The starting design is a nanobody that sits with all three CDR loops against the strands of its target, the PH domain-containing protein DDB_G0287875 from Dictyostelium discoideum.

Target sequence: SKGKSGWLLRKRPGRYDKLYSVSKADKYLRLYENEDTDNDPLYELSLENSIIELKQDLHLQLTLGNSERYIFTHESESEIVSWAQELQATMN

Starting design: AVQLQASGGGFVQPGGSLRLSCAASGFTFLSDAMGWFRQAPGKEREFVSSIDSVGRDIDYADSVKGRFTISRDNSKNTVYLQMNSLRAEDTATYYCARYEWRDDAFDIWGQGTQVTVSS

Predicted structure:
Amino acid sequence: SKGKSGWLLRKRPGRYDKLYSVSKADKYLRLYENEDTDNDPLYELSLENSIIELKQDLHLQLTLGNSERYIFTHESESEIVSWAQELQATMN
Amino acid sequence: AVQLQASGGGFVQPGGSLRLSCAASGFTFLSDAMGWFRQAPGKEREFVSSIDSVGRDIDYADSVKGRFTISRDNSKNTVYLQMNSLRAEDTATYYCARYEWRDDAFDIWGQGTQVTVSS
Repeated sequence: SKGKSGWLLRKRPGRYDKLYSVSKADKYLRLYENEDTDNDPLYELSLENSIIELKQDLHLQLTLGNSERYIFTHESESEIVSWAQELQATMN
Repeated sequence: AVQLQASGGGFVQPGGSLRLSCAASGFTFLSDAMGWFRQAPGKEREFVSSIDSVGRDIDYADSVKGRFTISRDNSKNTVYLQMNSLRAEDTATYYCARYEWRDDAFDIWGQGTQVTVSS
């Protein structure tokens, strides 16, 4: 995988948080407050032993090896599909 | 199935403190946001506090801000509610619940624990 960067919406009770998301070959998904990735990420999510599922409502469910679960979506259907493909390819 | 059991309630005088625990039973880890709710007799159940899966995003009802603290220990599948400066109006049955993102709602509920604040 070549990696992918872009904004994702993370589902929260009653709202979505917009996070700048970066996936690289090191098998981490890093979530930043903004596009300035020189800052520390808000979250570093190890994709090792994770499960990635694109649900029929175009929400991407990421279940980490430690059972933590993250739900993402995007306004663009093609973009969330691309993210699902990228994350799955990174894990393979 | 996941079962949630709230405990730690009791009788306390105004100004006192209690710590509630919410334990998940079985082998399922707490992977979603969790919440505390309360219901006094004859009243609708109301939101008290919520905490996300990693303990980073925390919300409180205005009526409990500064007095109650939610926390979680995922290694024990347990969520806590530390209640300080208790008042008579905090008297209620307290419930914990697990958030279901598809419904944008808390849909798995435990049995409650009674908190009674009385002089």

All structures and effects on binding here are computed rather than measured, and may be mistaken. Residues are numbered sequentially along each chain, without an antibody scheme.

In the binder's CDR1, Phe29 rests on target Ser67, while Ser31 and Asp32 hold target Arg69 through a backbone hydrogen bond and a salt bridge. In CDR2, Asp52 pairs with target Arg10, and Asp57 with Arg10 and Arg12; Val54 lies against target Glu68, and Arg56 against Leu42 and Tyr43. In CDR3, Tyr99 meets target Pro13, Trp101 covers His59 and Ile71, and Asp104 pairs with Lys11.

## Step 1: Asp104Tyr

Asp104Tyr, in CDR3, leaves predicted affinity about the same, so the starting design remains the running best. The aspartate forms a salt bridge with target Lys11 and a hydrogen bond to the Gly14 backbone. Tyrosine instead hydrogen-bonds to the target's Asp57 and lies against His59 and Ile71. The whole pose shifts, and salt bridges to target Arg10, Arg12 and Arg69 are lost, so the new packing probably just offsets the cost.

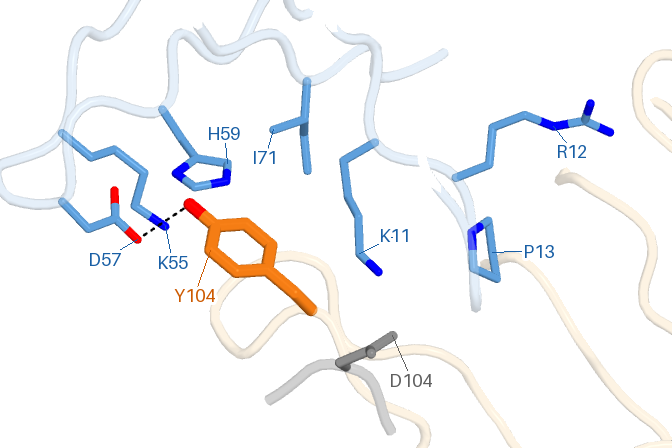
Asp104Tyr, with the old side chain in gray, the new in orange, and target residues including Lys11, Asp57, His59 and Ile71 in blue. These views use one predicted model apiece and draw its polar contacts as dashes; a bond that most other predictions lack is treated as absent in the text.

## Step 2: Val54Thr

Predicted affinity hardly moves with Val54Thr in CDR2, and the swap is not kept. Valine touches target Glu68, and threonine also reaches Tyr43 and Tyr70. The two side chains share a branched shape and similar size, which suggests that adding polarity alone does little here.

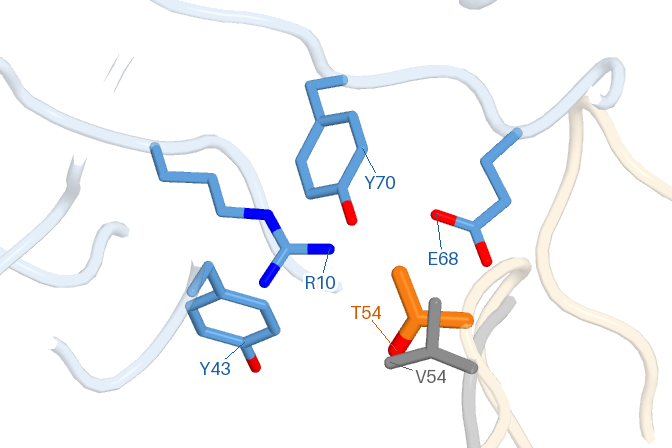
Val54Thr beside target Arg10, Tyr43, Glu68 and Tyr70.

## Step 3: Val54Ala

With Val54Ala, predicted affinity increases greatly, and this design becomes the running best. Alanine touches target Tyr43 in place of Glu68. Around it, binder Asp52 gains a hydrogen bond to Tyr43, binder Ser53 settles against Glu68, and binder Tyr99 bonds to the backbone of target Arg12. Removing the branch that valine and threonine share may let the loop seat more closely.

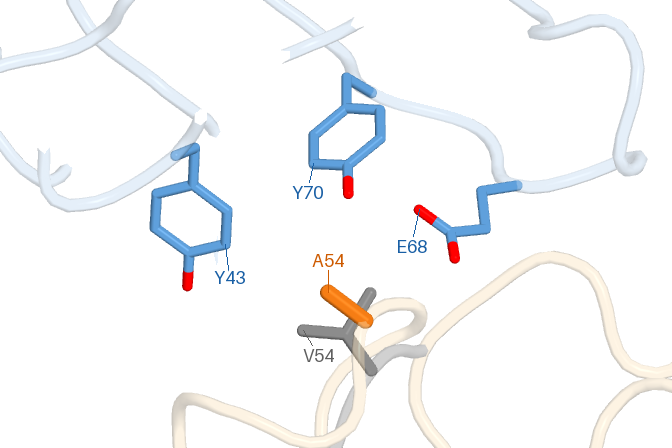
Val54Ala with target Tyr43, Glu68 and Tyr70.

## Step 4: Asp32Phe

The CDR1 swap Asp32Phe makes no clear difference to predicted affinity and is set aside. A ring lying against target Arg69 replaces the salt bridge to it. Binder Ser31 trades its hydrogen bonds with Arg69 for the backbone of target Ser67, and binder Leu30 meets Ser67 and Glu68. The charge pair thus appears replaceable.

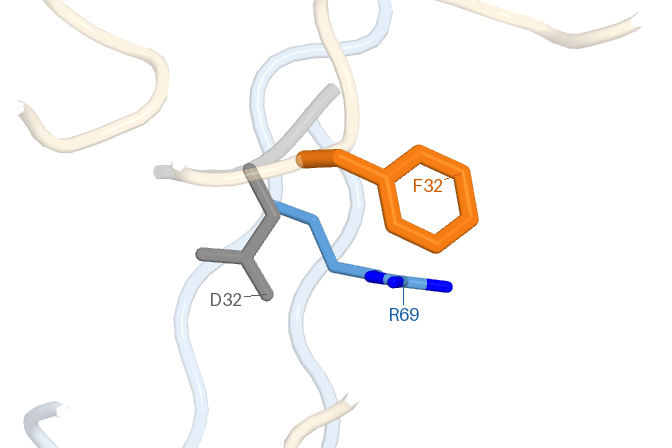
Asp32Phe next to target Arg69.

## Step 5: Asp52Glu

Predicted affinity decreases sharply with Asp52Glu in CDR2, so aspartate stays. It bridges to target Arg10 and hydrogen-bonds to Tyr43, whereas glutamate gives up both and pairs with target Arg12. The charge is the same, so the likely problem is reach: an extra methylene carries the carboxylate to a different partner.

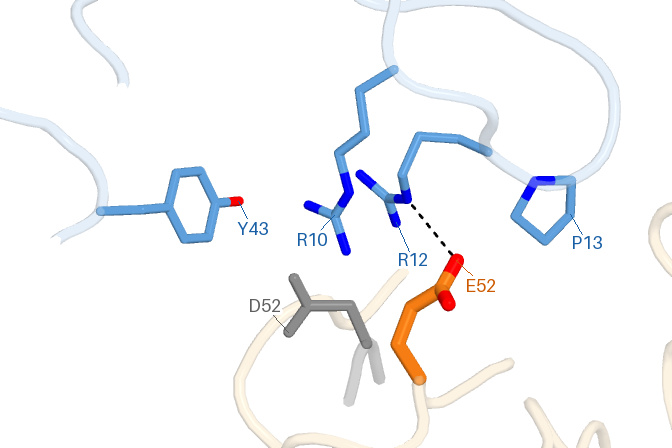
Asp52Glu among target Arg10, Arg12, Pro13 and Tyr43.

## Step 6: Phe106Val

Phe106Val, in CDR3, brings a large decrease in predicted affinity and is dropped. In the running best, the phenylalanine lies against target Pro13, a common pairing of aromatic and proline rings. With valine, the binder cannot be placed reliably on the target. Loss of that ring contact is a plausible cause, but there are no dependable new contacts to compare.

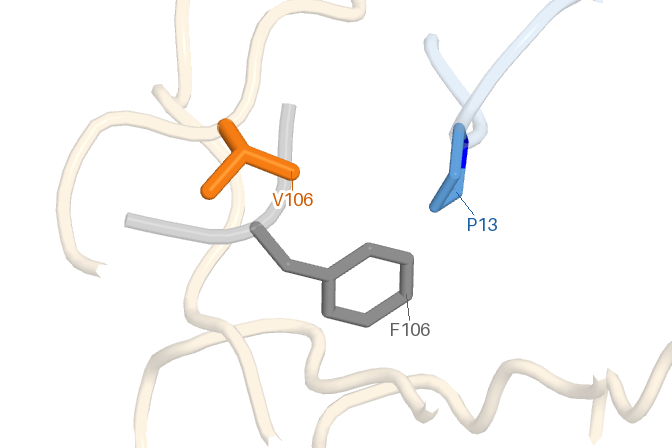
Phe106Val and target Pro13.

## Step 7: Ala33Leu

Ala33Leu decreases predicted affinity, and the running best stands. This CDR1 alanine only grazes target Arg12 and Pro13. Leucine makes fuller contact with Pro13, and binder Arg56 gains bonds to target Glu68 and Tyr70. However, the hydrogen bonds from binder Ser31 to target Arg69 and from binder Asp52 to target Tyr43 disappear. The added bulk seems to displace useful neighbours.

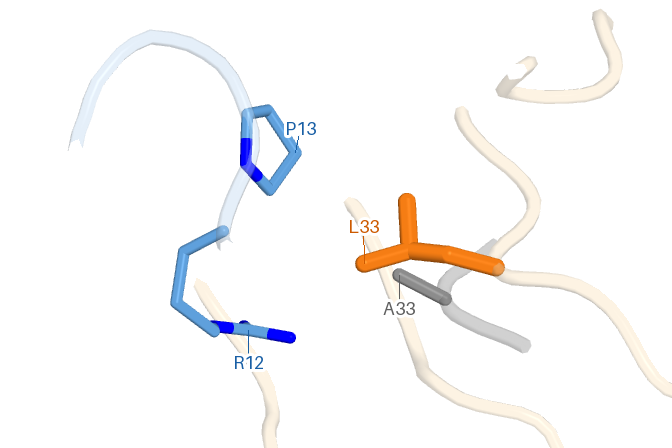
Ala33Leu near target Arg12 and Pro13.

## Step 8: Arg102Tyr

After Arg102Tyr in CDR3, predicted affinity is essentially unchanged, and arginine is retained. It sits close to target Lys55, another positive charge, while tyrosine rests on target Gln56. Removing a repulsion might be expected to help, but this one may be weak, or balanced by losses such as binder Trp101's contact with target Asp57.

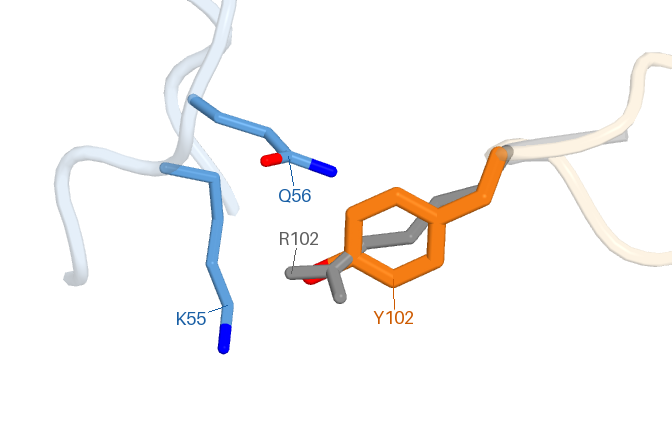
Arg102Tyr with target Lys55 and Gln56.

## Step 9: Asp32Tyr

Asp32Tyr increases predicted affinity slightly and joins Val54Ala in the running best. The salt bridge to target Arg69 goes, and tyrosine only brushes that residue. As with phenylalanine, binder Leu30 and Ser31 pick up contacts with target Ser67. The contacts do not explain why tyrosine fares a little better.

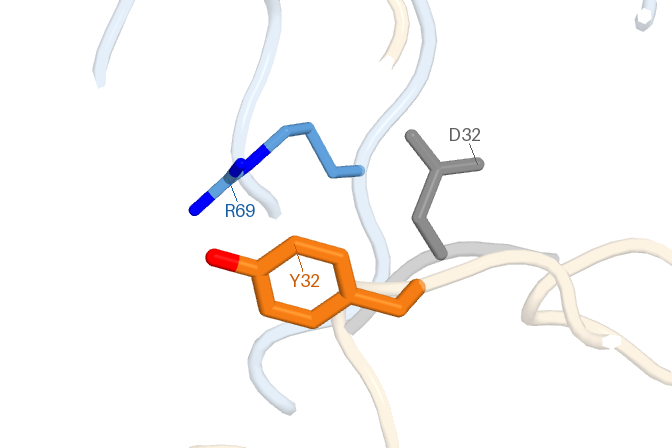
Asp32Tyr beside target Arg69.

## Step 10: Leu30Ala

Predicted affinity holds steady with Leu30Ala in CDR1, which is not carried forward. Leucine touches target Ser67 and Glu68, and alanine keeps only Ser67. Some CDR3 packing against target Arg12 and Pro13 is also lost. A large hydrophobic side chain appears unnecessary at this position.

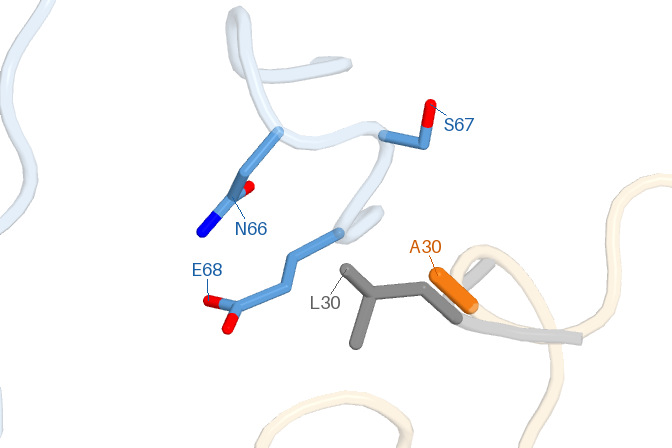
Leu30Ala alongside target Asn66, Ser67 and Glu68.

## Step 11: Ser31His/Arg56Val

Together, Ser31His/Arg56Val decrease predicted affinity, and neither is kept. In CDR1, serine's hydrogen bond to the target Ser67 backbone gives way to a histidine that touches Ser67 and bonds to Arg69. In CDR2, valine stays against target Tyr43 but loses arginine's bond to the Leu42 backbone. Binder Trp101 also loses contact with target Lys55 and Gln61. Either swap, or both, could be responsible.

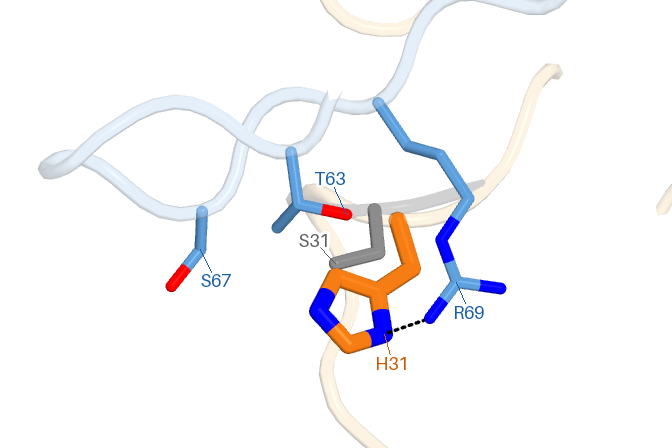
Ser31His with target Thr63, Ser67 and Arg69.

## Step 12: Leu30Gly/Ala54Gly

Leu30Gly/Ala54Gly has little effect on predicted affinity, so the running best is unchanged. Binder Gly30 gives up leucine's packing against target Ser67 and Glu68. Binder Gly54, like the alanine in the running best, scarcely reaches the target. This fits the idea that position 54 mainly needs to be small, although the paired swaps could mask each other.

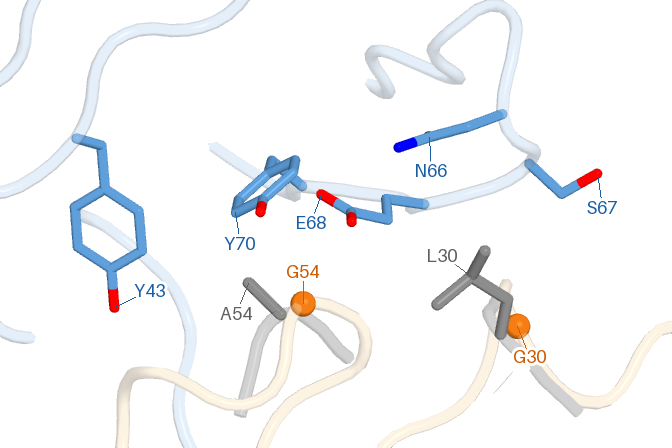
Leu30Gly/Ala54Gly with target Tyr43, Asn66, Ser67, Glu68 and Tyr70.

## Step 13: Leu30Ser/Ser50Asp

Predicted affinity increases with Leu30Ser/Ser50Asp, and both enter the running best. Binder Ser30 exchanges leucine's packing for a hydrogen bond to the backbone of target Asn66. In CDR2, Ser50 hardly reaches target Arg12, but aspartate forms a salt bridge with it. Another acid should suit this arginine-rich patch, though neither swap is tested alone and the credit cannot be divided.

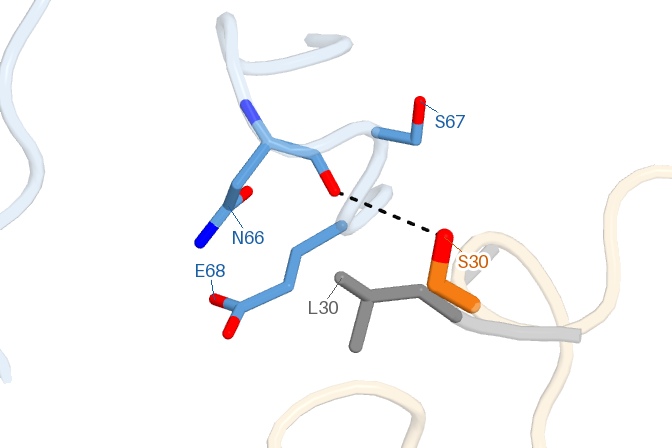
Leu30Ser near target Asn66, Ser67 and Glu68.

## Step 14: Ser31Leu

A steep decrease in predicted affinity follows Ser31Leu, so serine remains. Leucine lies against target Ser67 and Arg69 and bonds to Arg69 through its backbone, but serine's bond to the Ser67 backbone is gone. Binder Ser30 moves from target Asn66 to Ser67. Binder Asp57 gains a salt bridge to target Arg10 while losing its bridge to Arg15 and its backbone bond to Arg12. Bulk here may disturb both loops, and a preference for a small residue would also fit the histidine variant.

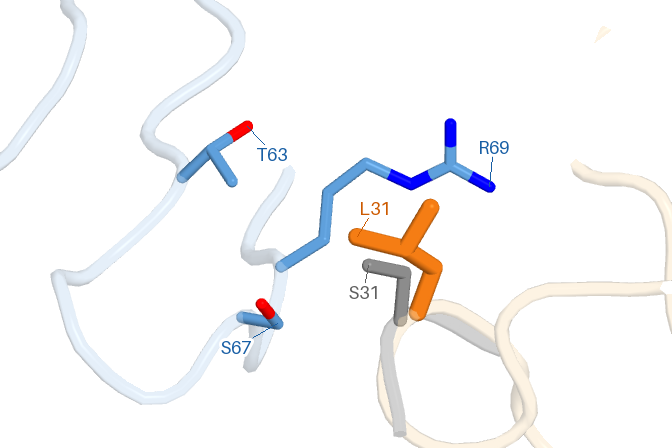
Ser31Leu beside target Thr63, Ser67 and Arg69.

## The overall best design

The best of the series comes from step 13 and carries Leu30Ser/Asp32Tyr/Ser50Asp/Val54Ala. Its predicted affinity is far higher than that of the start, and its interface is modelled with confidence.

Final design: AVQLQASGGGFVQPGGSLRLSCAASGFTFSSYAMGWFRQAPGKEREFVSDIDSAGRDIDYADSVKGRFTISRDNSKNTVYLQMNSLRAEDTATYYCARYEWRDDAFDIWGQGTQVTVSS

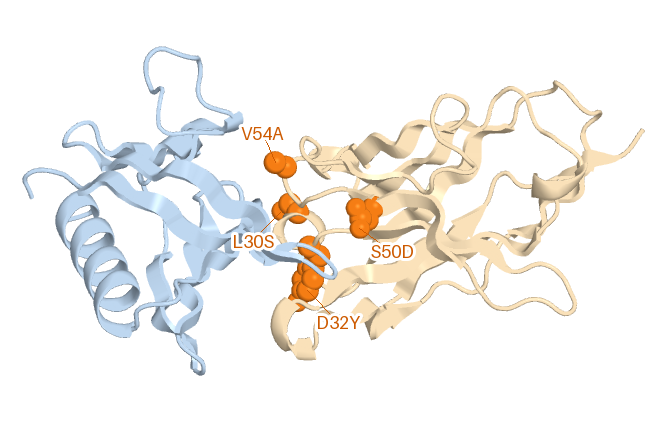
The final complex, with the target in pale blue, the binder in pale orange, and side chains that differ from the start as orange spheres.

## What this target wants from a binder

The predictions favor an acidic CDR2 facing the target's arginines: binder Asp52 with Arg10, Asp50 with Arg12, Asp57 with Arg12 and Arg15, and Asp59 with Arg15. Position 52 does much better with aspartate than with the longer glutamate, and position 54 with a small, unbranched residue.

In CDR3, the favored design sets aromatic Tyr99 and Phe106 against target Pro13, and Trp101 against target Lys55, His59 and Ile71. In CDR1, small polar serines at 30 and 31 bond to the target backbone at Asn66 and Ser67. Binder positions 30, 32, 102 and 104 tolerate the alternatives tried, with a slight preference for tyrosine at 32.

The predictions argue against bulk at binder positions 31 and 33, branching at 54, a longer acid at 52, and removing the ring at 106.